Researcher: An exposed valine, flanked by an aspartate and a serine, marks a surface loop of our target, transcription elongation factor GreA from the Patescibacteria group. The binder is a 74-residue miniprotein.

Target sequence: MRVPKRKGEEDRRALQPPQDHHLTRDKIAHLKKELEDLEQHERPEAIKEVQRTGEMGDFSENAAYQMAKGRLRRINARILSITERLKYAIPIEEGSPDGVIQIGSRVTVEIDGTERIYHIVGAQEVDVSKGRISYTSPLGKTLVGHRAGESVVFDSPSGEKIYLVKQMT

Starting design: GKKYLSDKEMEKLLKKLVPAFKKRVKAFEKKEGKKPNEDDRQMMFGQLRNYLLDNYDSEDRVNEFMDKLLYYVV

Predicted starting complex, target first:
């Protein structure tokens, strides 16, 4: 008998597949640790809670049962997501070999008289509030391939912006 | 709980939040007499990101939105 096991997980994966597999070593280590915890601790506990709440028949326990099932679904979805990300992960080499901006570079630029610091990362680790931008973003693409001392023109929707590359690590 | 941040919702939010962010930057410049530095910009982005995380699922989608926003507010 065939059991459709991953219909919801397949739909979620099809809706949200990561297309960029580059991950820093720190992120890979974090994902491995999270996966281990989910598989060895969180999921077994969630399964027990579904079983425990499923044996109760009053209204308050029925709500607990629905919440327990929801938690288990989120855990299973997270396990699938992390497993896929790790399966295809390409570790990022941190730094700027040969003095050229690339994925993994940390770059100090100057624009409009102010300094900004960017860490060029893969799509999965983007966090603009911490200066992490994707190497495939418009700004990331513009910076990649340049060296300290170069002025780089970025065509923004509000006009041309000139970035002076100050340093990188 | 939280609403999933769909592609359609991202488009709506960009139309609203790009002008709002630019207005906030101009207000900062008028009040402080100088352009926002790195810490000021990171705080502004962080506040917006936290607001979106409180209202939308998932973190990856919110981060993707913030990356798109950056293109318009560099």
């Amino acid at each position: 008998m065939r059991v459709p096991k991953r219909k919801g997980e397949e739909d979620r994966r099809a809706l949200q597949p990561p297309q960029d597999h580059h991950l820093t070593r720190d992120k890979i280590a974090h994902l491995k640790k999270e996966l281990e915890d989910l598989e060895q601790h969180e999921r077994p506990e969630a399964i027990k809670e579904v079983q425990r709440t499923g044996e109760m028949g009053d209204f308050s326990e029925n709500a607990a049962y629905q919440m327990a099932k929801g938690r288990l679904r989120r855990i299973n979805a997270r396990i699938l997501s992390i497993t896929e990300r790790l399966k295809y992960a390409i570790p990022i080499e941190e730094g700027s070999p040969d003095g050229v901006i690339q994925i993994g570079s940390r770059v100090t630029v100057e624009i409009d008289g102010t300094e900004r610091i960017y860490h060029i990362v893969g799509a999965q680790e983007v966090d603009v509030s911490k200066g992490r931008i994707s190497y495939t973003s418009p700004l990331g693409k513009t910076l990649v391939g340049h060296r300290a001392g170069e002025s780089v023109v970025f065509d923004s929707p509000s006009g041309e912006k000139i970035y002076l590359v100050k340093q990188m690590t | 709980g939280k609403k999933y941040l769909s592609d359609k919702e991202m488009e709506k939010l960009l139309k609203k939040l790009v002008p709002a962010f630019k207005k906030r930057v101009k207000a900062f410049e008028k009040k402080e007499g100088k352009k926002p530095n790195e810490d000021d910009r990171q705080m502004m982005f962080g506040q917006l990101r936290n607001y979106l995380l409180d209202n939308y699922d998932s973190e990856d989608r919110v981060n993707e939105f913030m990356d798109k926003l950056l293109y318009y507010v560099v």

Modeller: Every structure and outcome here is a computed prediction that no measurement has verified.

Researcher: The first step is Q42→L in binder helix 2, where the glutamine rests against target S129 and K130. Is that neutral for predicted binding?

Modeller: No, it's strongly detrimental, and no reliable bound arrangement emerges. Losing a polar group beside polar target residues may be costly in this particular background, but the contacts don't settle the cause. The start remains our working design.

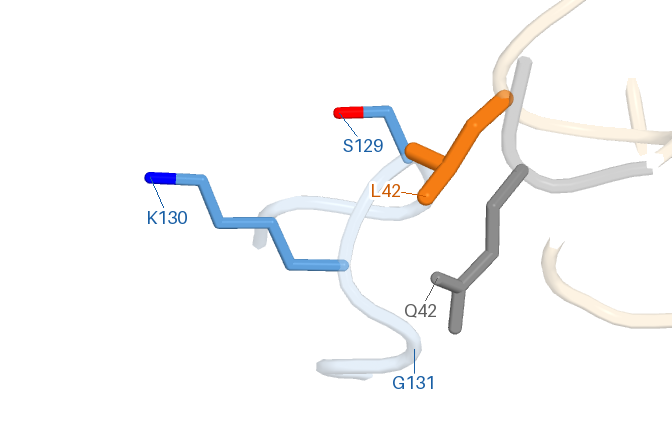
Q42→L overlaid on the earlier pose, with the old side chain gray, the new one orange, and target S129, K130 and G131 blue. These views use one predicted model apiece and draw its polar contacts as dashes; some don't hold up in repeat predictions, and the text doesn't count them.

Researcher: Binder loop residue K35 grazes target D112 and T114. Describe what K35→H does to predicted affinity.

Modeller: It falls sharply, and the binder's placement becomes uncertain. Histidine is shorter and mostly uncharged, so it may lose an attraction to target D112.

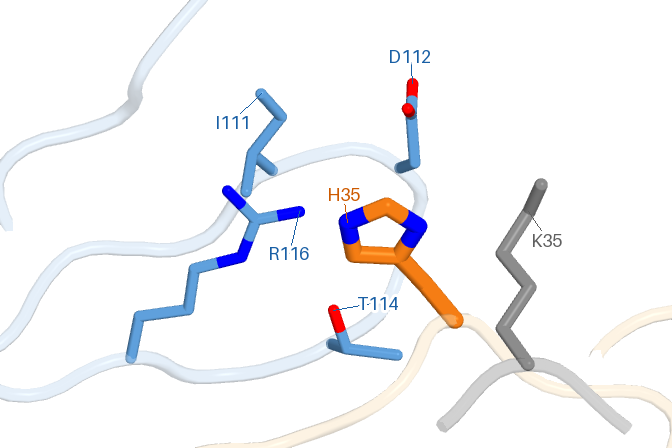
K35→H on the earlier pose, near target D112, T114 and R116.

Researcher: Would K35→M, replacing that same lightly touching lysine, be predicted to improve on the working design?

Modeller: No, it's a long way backward, with no dependable pose. Methionine has roughly lysine's reach, which suggests that the missing positive charge matters in both cases. K35 stays.

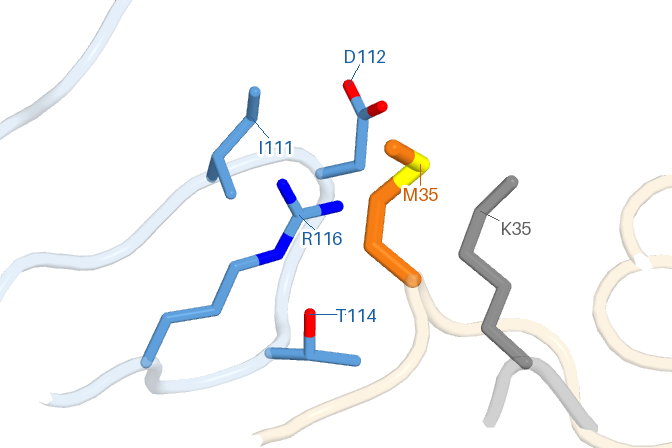
K35→M on the earlier pose, near target D112, T114 and R116.

Researcher: Next come G46→L in binder helix 2, with L70→M and Y71→K in helix 3. G46 skims target S129, L70 meets target V128, and Y71 lies against target P138, F154 and P157. Frankly, is this bad news?

Modeller: Yes, predicted binding suffers badly, and the complex is unresolved. Leucine may crowd the target loop, and lysine seems ill suited to a nonpolar patch, but no single change can take the blame.

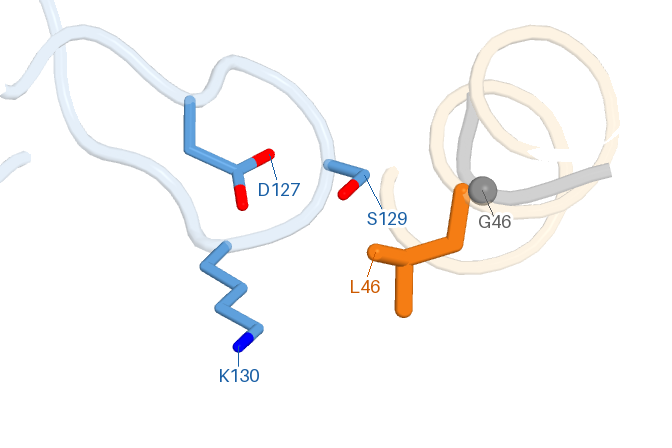
G46→L on the earlier pose, beside target D127, S129 and K130.

Researcher: R49, in binder helix 2, lies against target D127 and forms a salt bridge with it. Is R49→Y neutral as far as modelled binding goes?

Modeller: No, it's very harmful, leaving no trustworthy placement. Tyrosine can donate a hydrogen bond but has no positive charge, so the lost salt bridge is the likely cause.

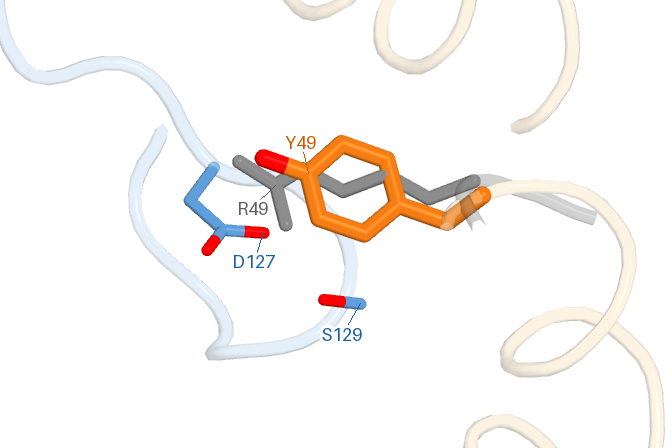
R49→Y on the earlier pose, beside target D127 and S129.

Researcher: How does predicted affinity respond when R49→N replaces that partner of target D127?

Modeller: It drops steeply, again without a clear pose. A small amide does as poorly as a large ring, which points to charge more than bulk. The working design keeps R49.

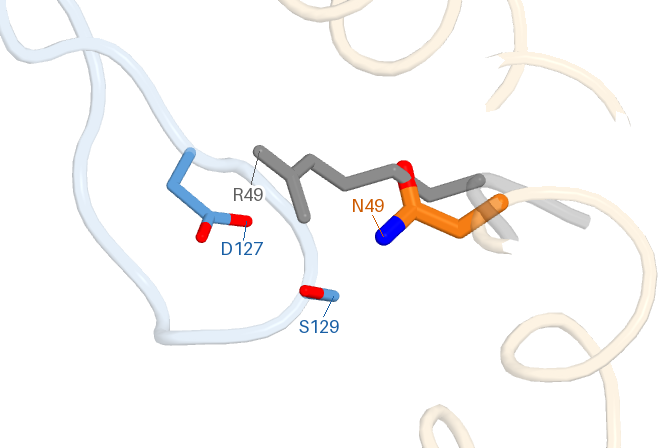
R49→N on the earlier pose, beside target D127 and S129.

Researcher: Binder loop residue P36 has no consistent contact with the target. Is P36→V a predicted improvement?

Modeller: No, it's a setback. The valine just brushes target T114, which doesn't explain the loss. Proline restricts the backbone and may help shape this binder loop, so it stays.

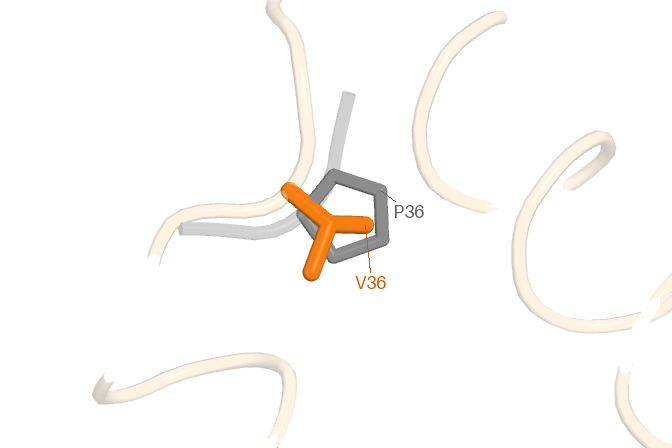
Close-up of P36→V, with no target residue near enough to be drawn.

Researcher: D67, in binder helix 3, sits against target V126. Is D67→E bad news for binding?

Modeller: No, good news: predicted binding rises greatly. Glutamate still meets target V126, adds target V128 and S137, and hydrogen bonds to the backbone of target S134. The charge is unchanged, so the extra methylene probably supplies the reach for that bond. E67 enters the working design.

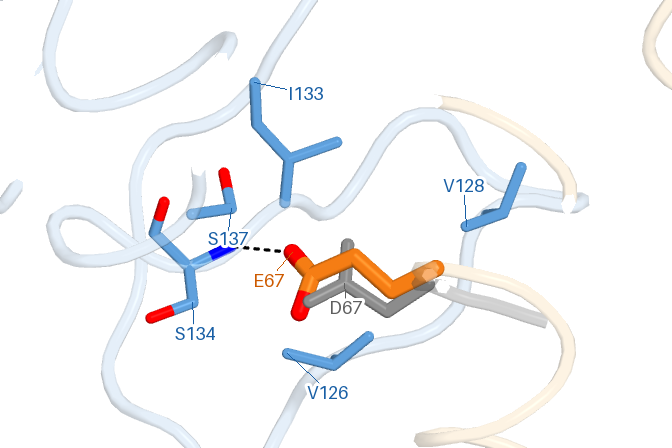
D67→E among target V126, V128, I133, S134 and S137.

Researcher: R41, in binder helix 2, leans on target R116, putting like charges close together. Is R41→W a neutral change?

Modeller: Yes, predicted binding is about the same. Tryptophan also lies against target R116, and binder E38 gains a salt bridge to that arginine, but binder V74 loses touch with target F154 and K161. The gains and losses may cancel, and the change isn't carried forward.

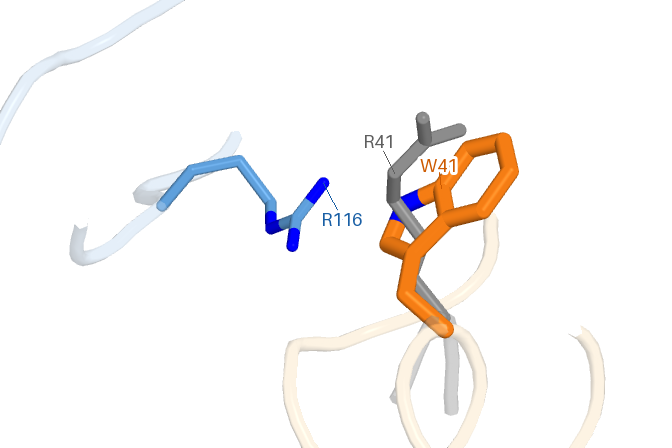
R41→W beside target R116.

Researcher: Now take R49→E, Y71→Q and Y72→E together. Binder R49 pairs with target D127, Y71 covers target P138, F154 and P157, and its helix 3 neighbour Y72 also touches target P157. What happens to predicted affinity?

Modeller: It falls a long way, and no convincing complex forms. E49 would probably repel target D127, while both aromatic contacts are given up. Their separate costs can't be told apart.

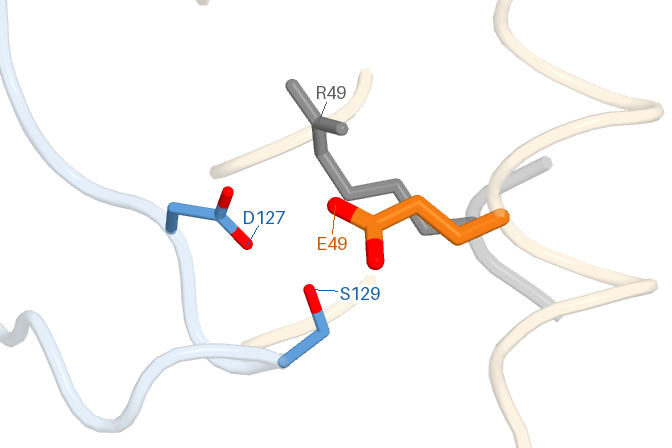
R49→E on the earlier pose, beside target D127 and S129.

Researcher: In binder helix 2, R41 touches target R116, F45 rests on target V128 and S129, and R49 bridges to target D127. Are R41→K, F45→I and R49→M together predicted to beat the working design?

Modeller: No, they fall far behind, and the pose is doubtful. Methionine can't form the salt bridge, which fits the earlier losses at that position. Isoleucine may also cover the target loop less well than a ring, though nothing here isolates either effect.

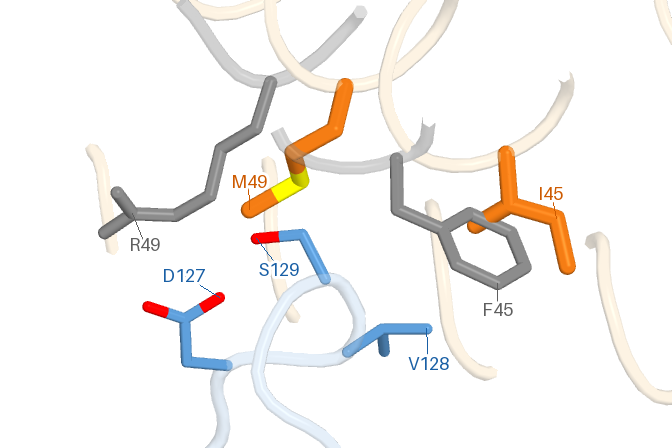
R49→M and F45→I with target D127, V128 and S129.

Researcher: This step combines F45→T, Y71→V and V74→F. Binder F45 meets target V128 and S129, and Y71 the patch around target F154. The terminal V74 starts out against target F154 and K161, with a backbone hydrogen bond to target R116. Is the set bad news?

Modeller: Yes, expected binding suffers heavily, with no settled placement. Two rings shrink to small branched side chains, possibly leaving gaps, while the new ring may not fit at the terminus. None of these changes is kept.

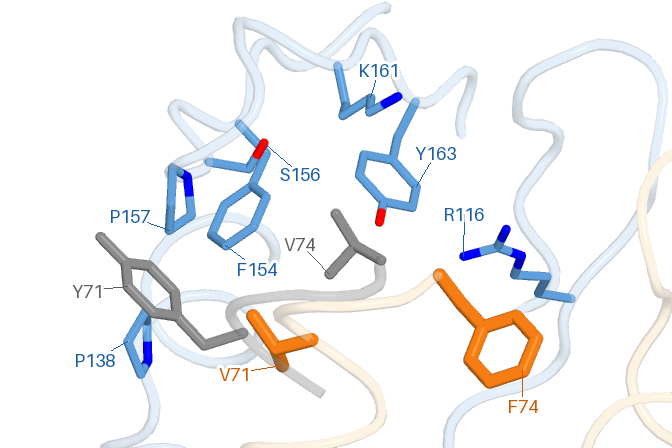
Y71→V and V74→F on the earlier pose, with target R116, P138, F154, P157 and K161.

Researcher: Consider P36→A, R41→W and E67→R. In the working design, P36 lightly touches target T114, R41 meets target R116, and E67 contacts target V126, V128, S137 and the S134 backbone. Is the combination neutral?

Modeller: No, it's predicted to be severely detrimental, and the binder finds no reliable seat. R41→W is about neutral alone, so suspicion falls on the other changes or their interplay. Arginine is unlikely to replace glutamate as a hydrogen bond acceptor, and alanine may loosen the binder loop.

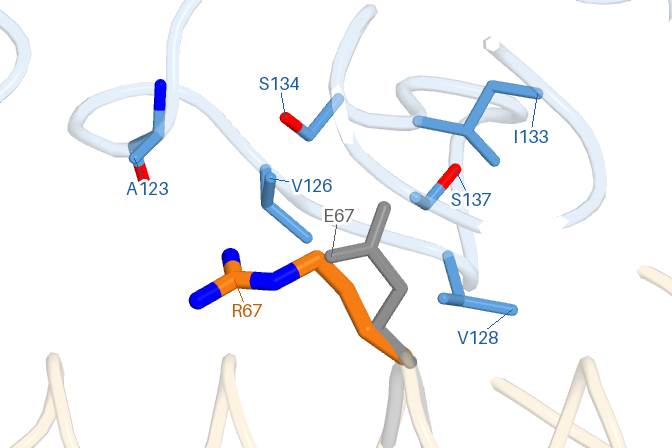
E67→R on the earlier pose, among target V126, V128, S134 and S137.

Researcher: E38, in binder helix 2, lies against target R116. Describe the predicted effect of E38→K.

Modeller: Predicted affinity plunges, and the pose is undetermined. Lysine would add positive charge where target R116 and binder R41 are already close, so repulsion is a plausible reason. E38 stays.

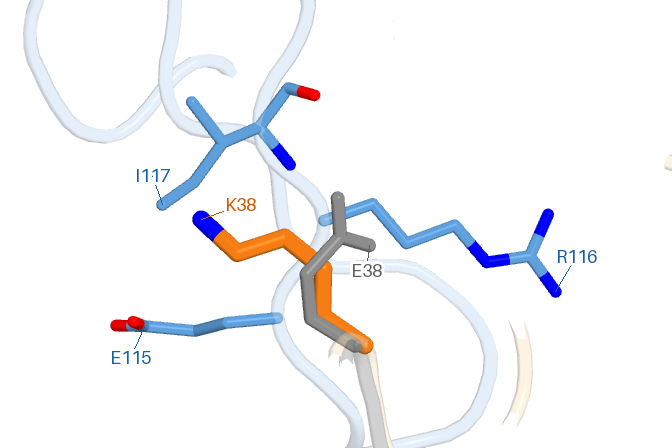
E38→K on the earlier pose, beside target E115, R116 and I117.

Researcher: Would F45→N alone, replacing the binder's ring over target V128 and S129, be a predicted improvement?

Modeller: No, it's a major setback, without a credible bound arrangement. A small polar amide probably can't bury the target valine as phenylalanine does. That fits the losses in the combinations containing I45 or T45.

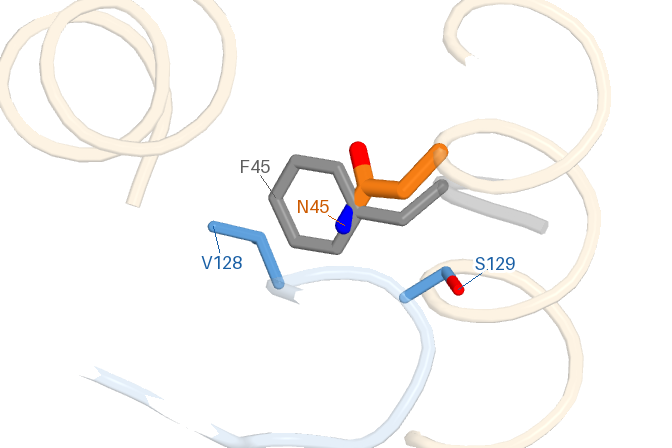
F45→N beside target V128 and S129.

Researcher: Take E38→N, Q42→L and R49→K, all in binder helix 2. E38 touches target R116, Q42 meets target S129 and K130, and R49 pairs with target D127. Plainly, is this bad news?

Modeller: No, good news: predicted binding rises, and all three changes join the working design. N38 still touches target R116, adds target I117 and hydrogen bonds to its backbone. L42 lies against target S129 and K130, and K49 keeps the salt bridge to target D127. Elsewhere, binder D7 gains a salt bridge with target R13, although like charges also draw close: binder E59 to target D127, and binder R61 to target R13.

The new backbone bond may help, and lysine preserves the charge that every other replacement of R49 removes. Still, no change earns individual credit. Q42→L is very harmful alone in the starting design, so its effect seems to depend on the surrounding sequence.

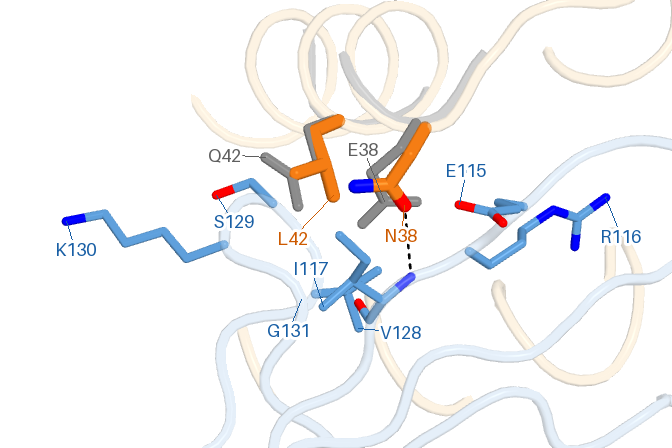
E38→N and Q42→L with target R116, I117, S129 and K130.

Researcher: Which design comes out best overall?

Modeller: The one carrying E38→N, Q42→L, R49→K and D67→E. It is predicted to bind far better than the start, and its interface is modelled with confidence.

Final design: GKKYLSDKEMEKLLKKLVPAFKKRVKAFEKKEGKKPNNDDRLMMFGQLKNYLLDNYDSEDRVNEFMEKLLYYVV

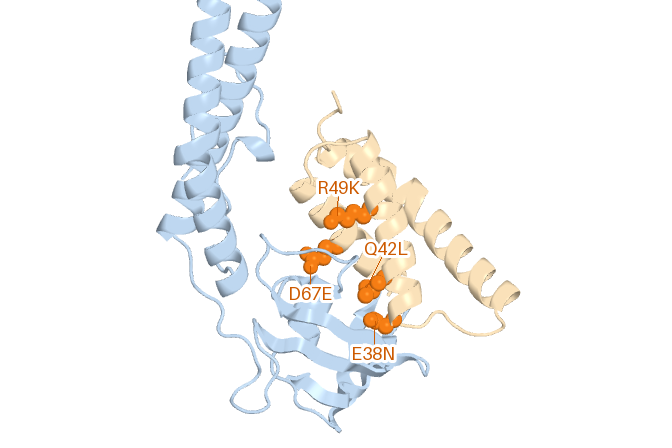
The whole final complex, with the target pale blue, the binder pale orange and the side chains that differ from the start as orange spheres.

Researcher: So what does this target want from a binder?

Modeller: The predictions favor nonpolar cover for target V128, supplied by binder F45, M66 and L70, with the clearest evidence for the ring at 45. Around that core, they favor a positive side chain at binder position 49 for target D127, and a glutamate at 67, long enough to reach the backbone of target S134. Binder Y71 and Y72 cover the patch formed by target P138, F154 and P157, though their value is inferred only from combined changes.

At the edge, the predictions favor keeping binder K35 near target D112, with P36 beside it. Binder N38 appears to suit the target strand at I117, while L42 is supported only in the final combination. They argue against removing the positive charge at binder positions 35 or 49, placing lysine at 38 opposite target R116, and trading the binder's interface rings for small or charged side chains.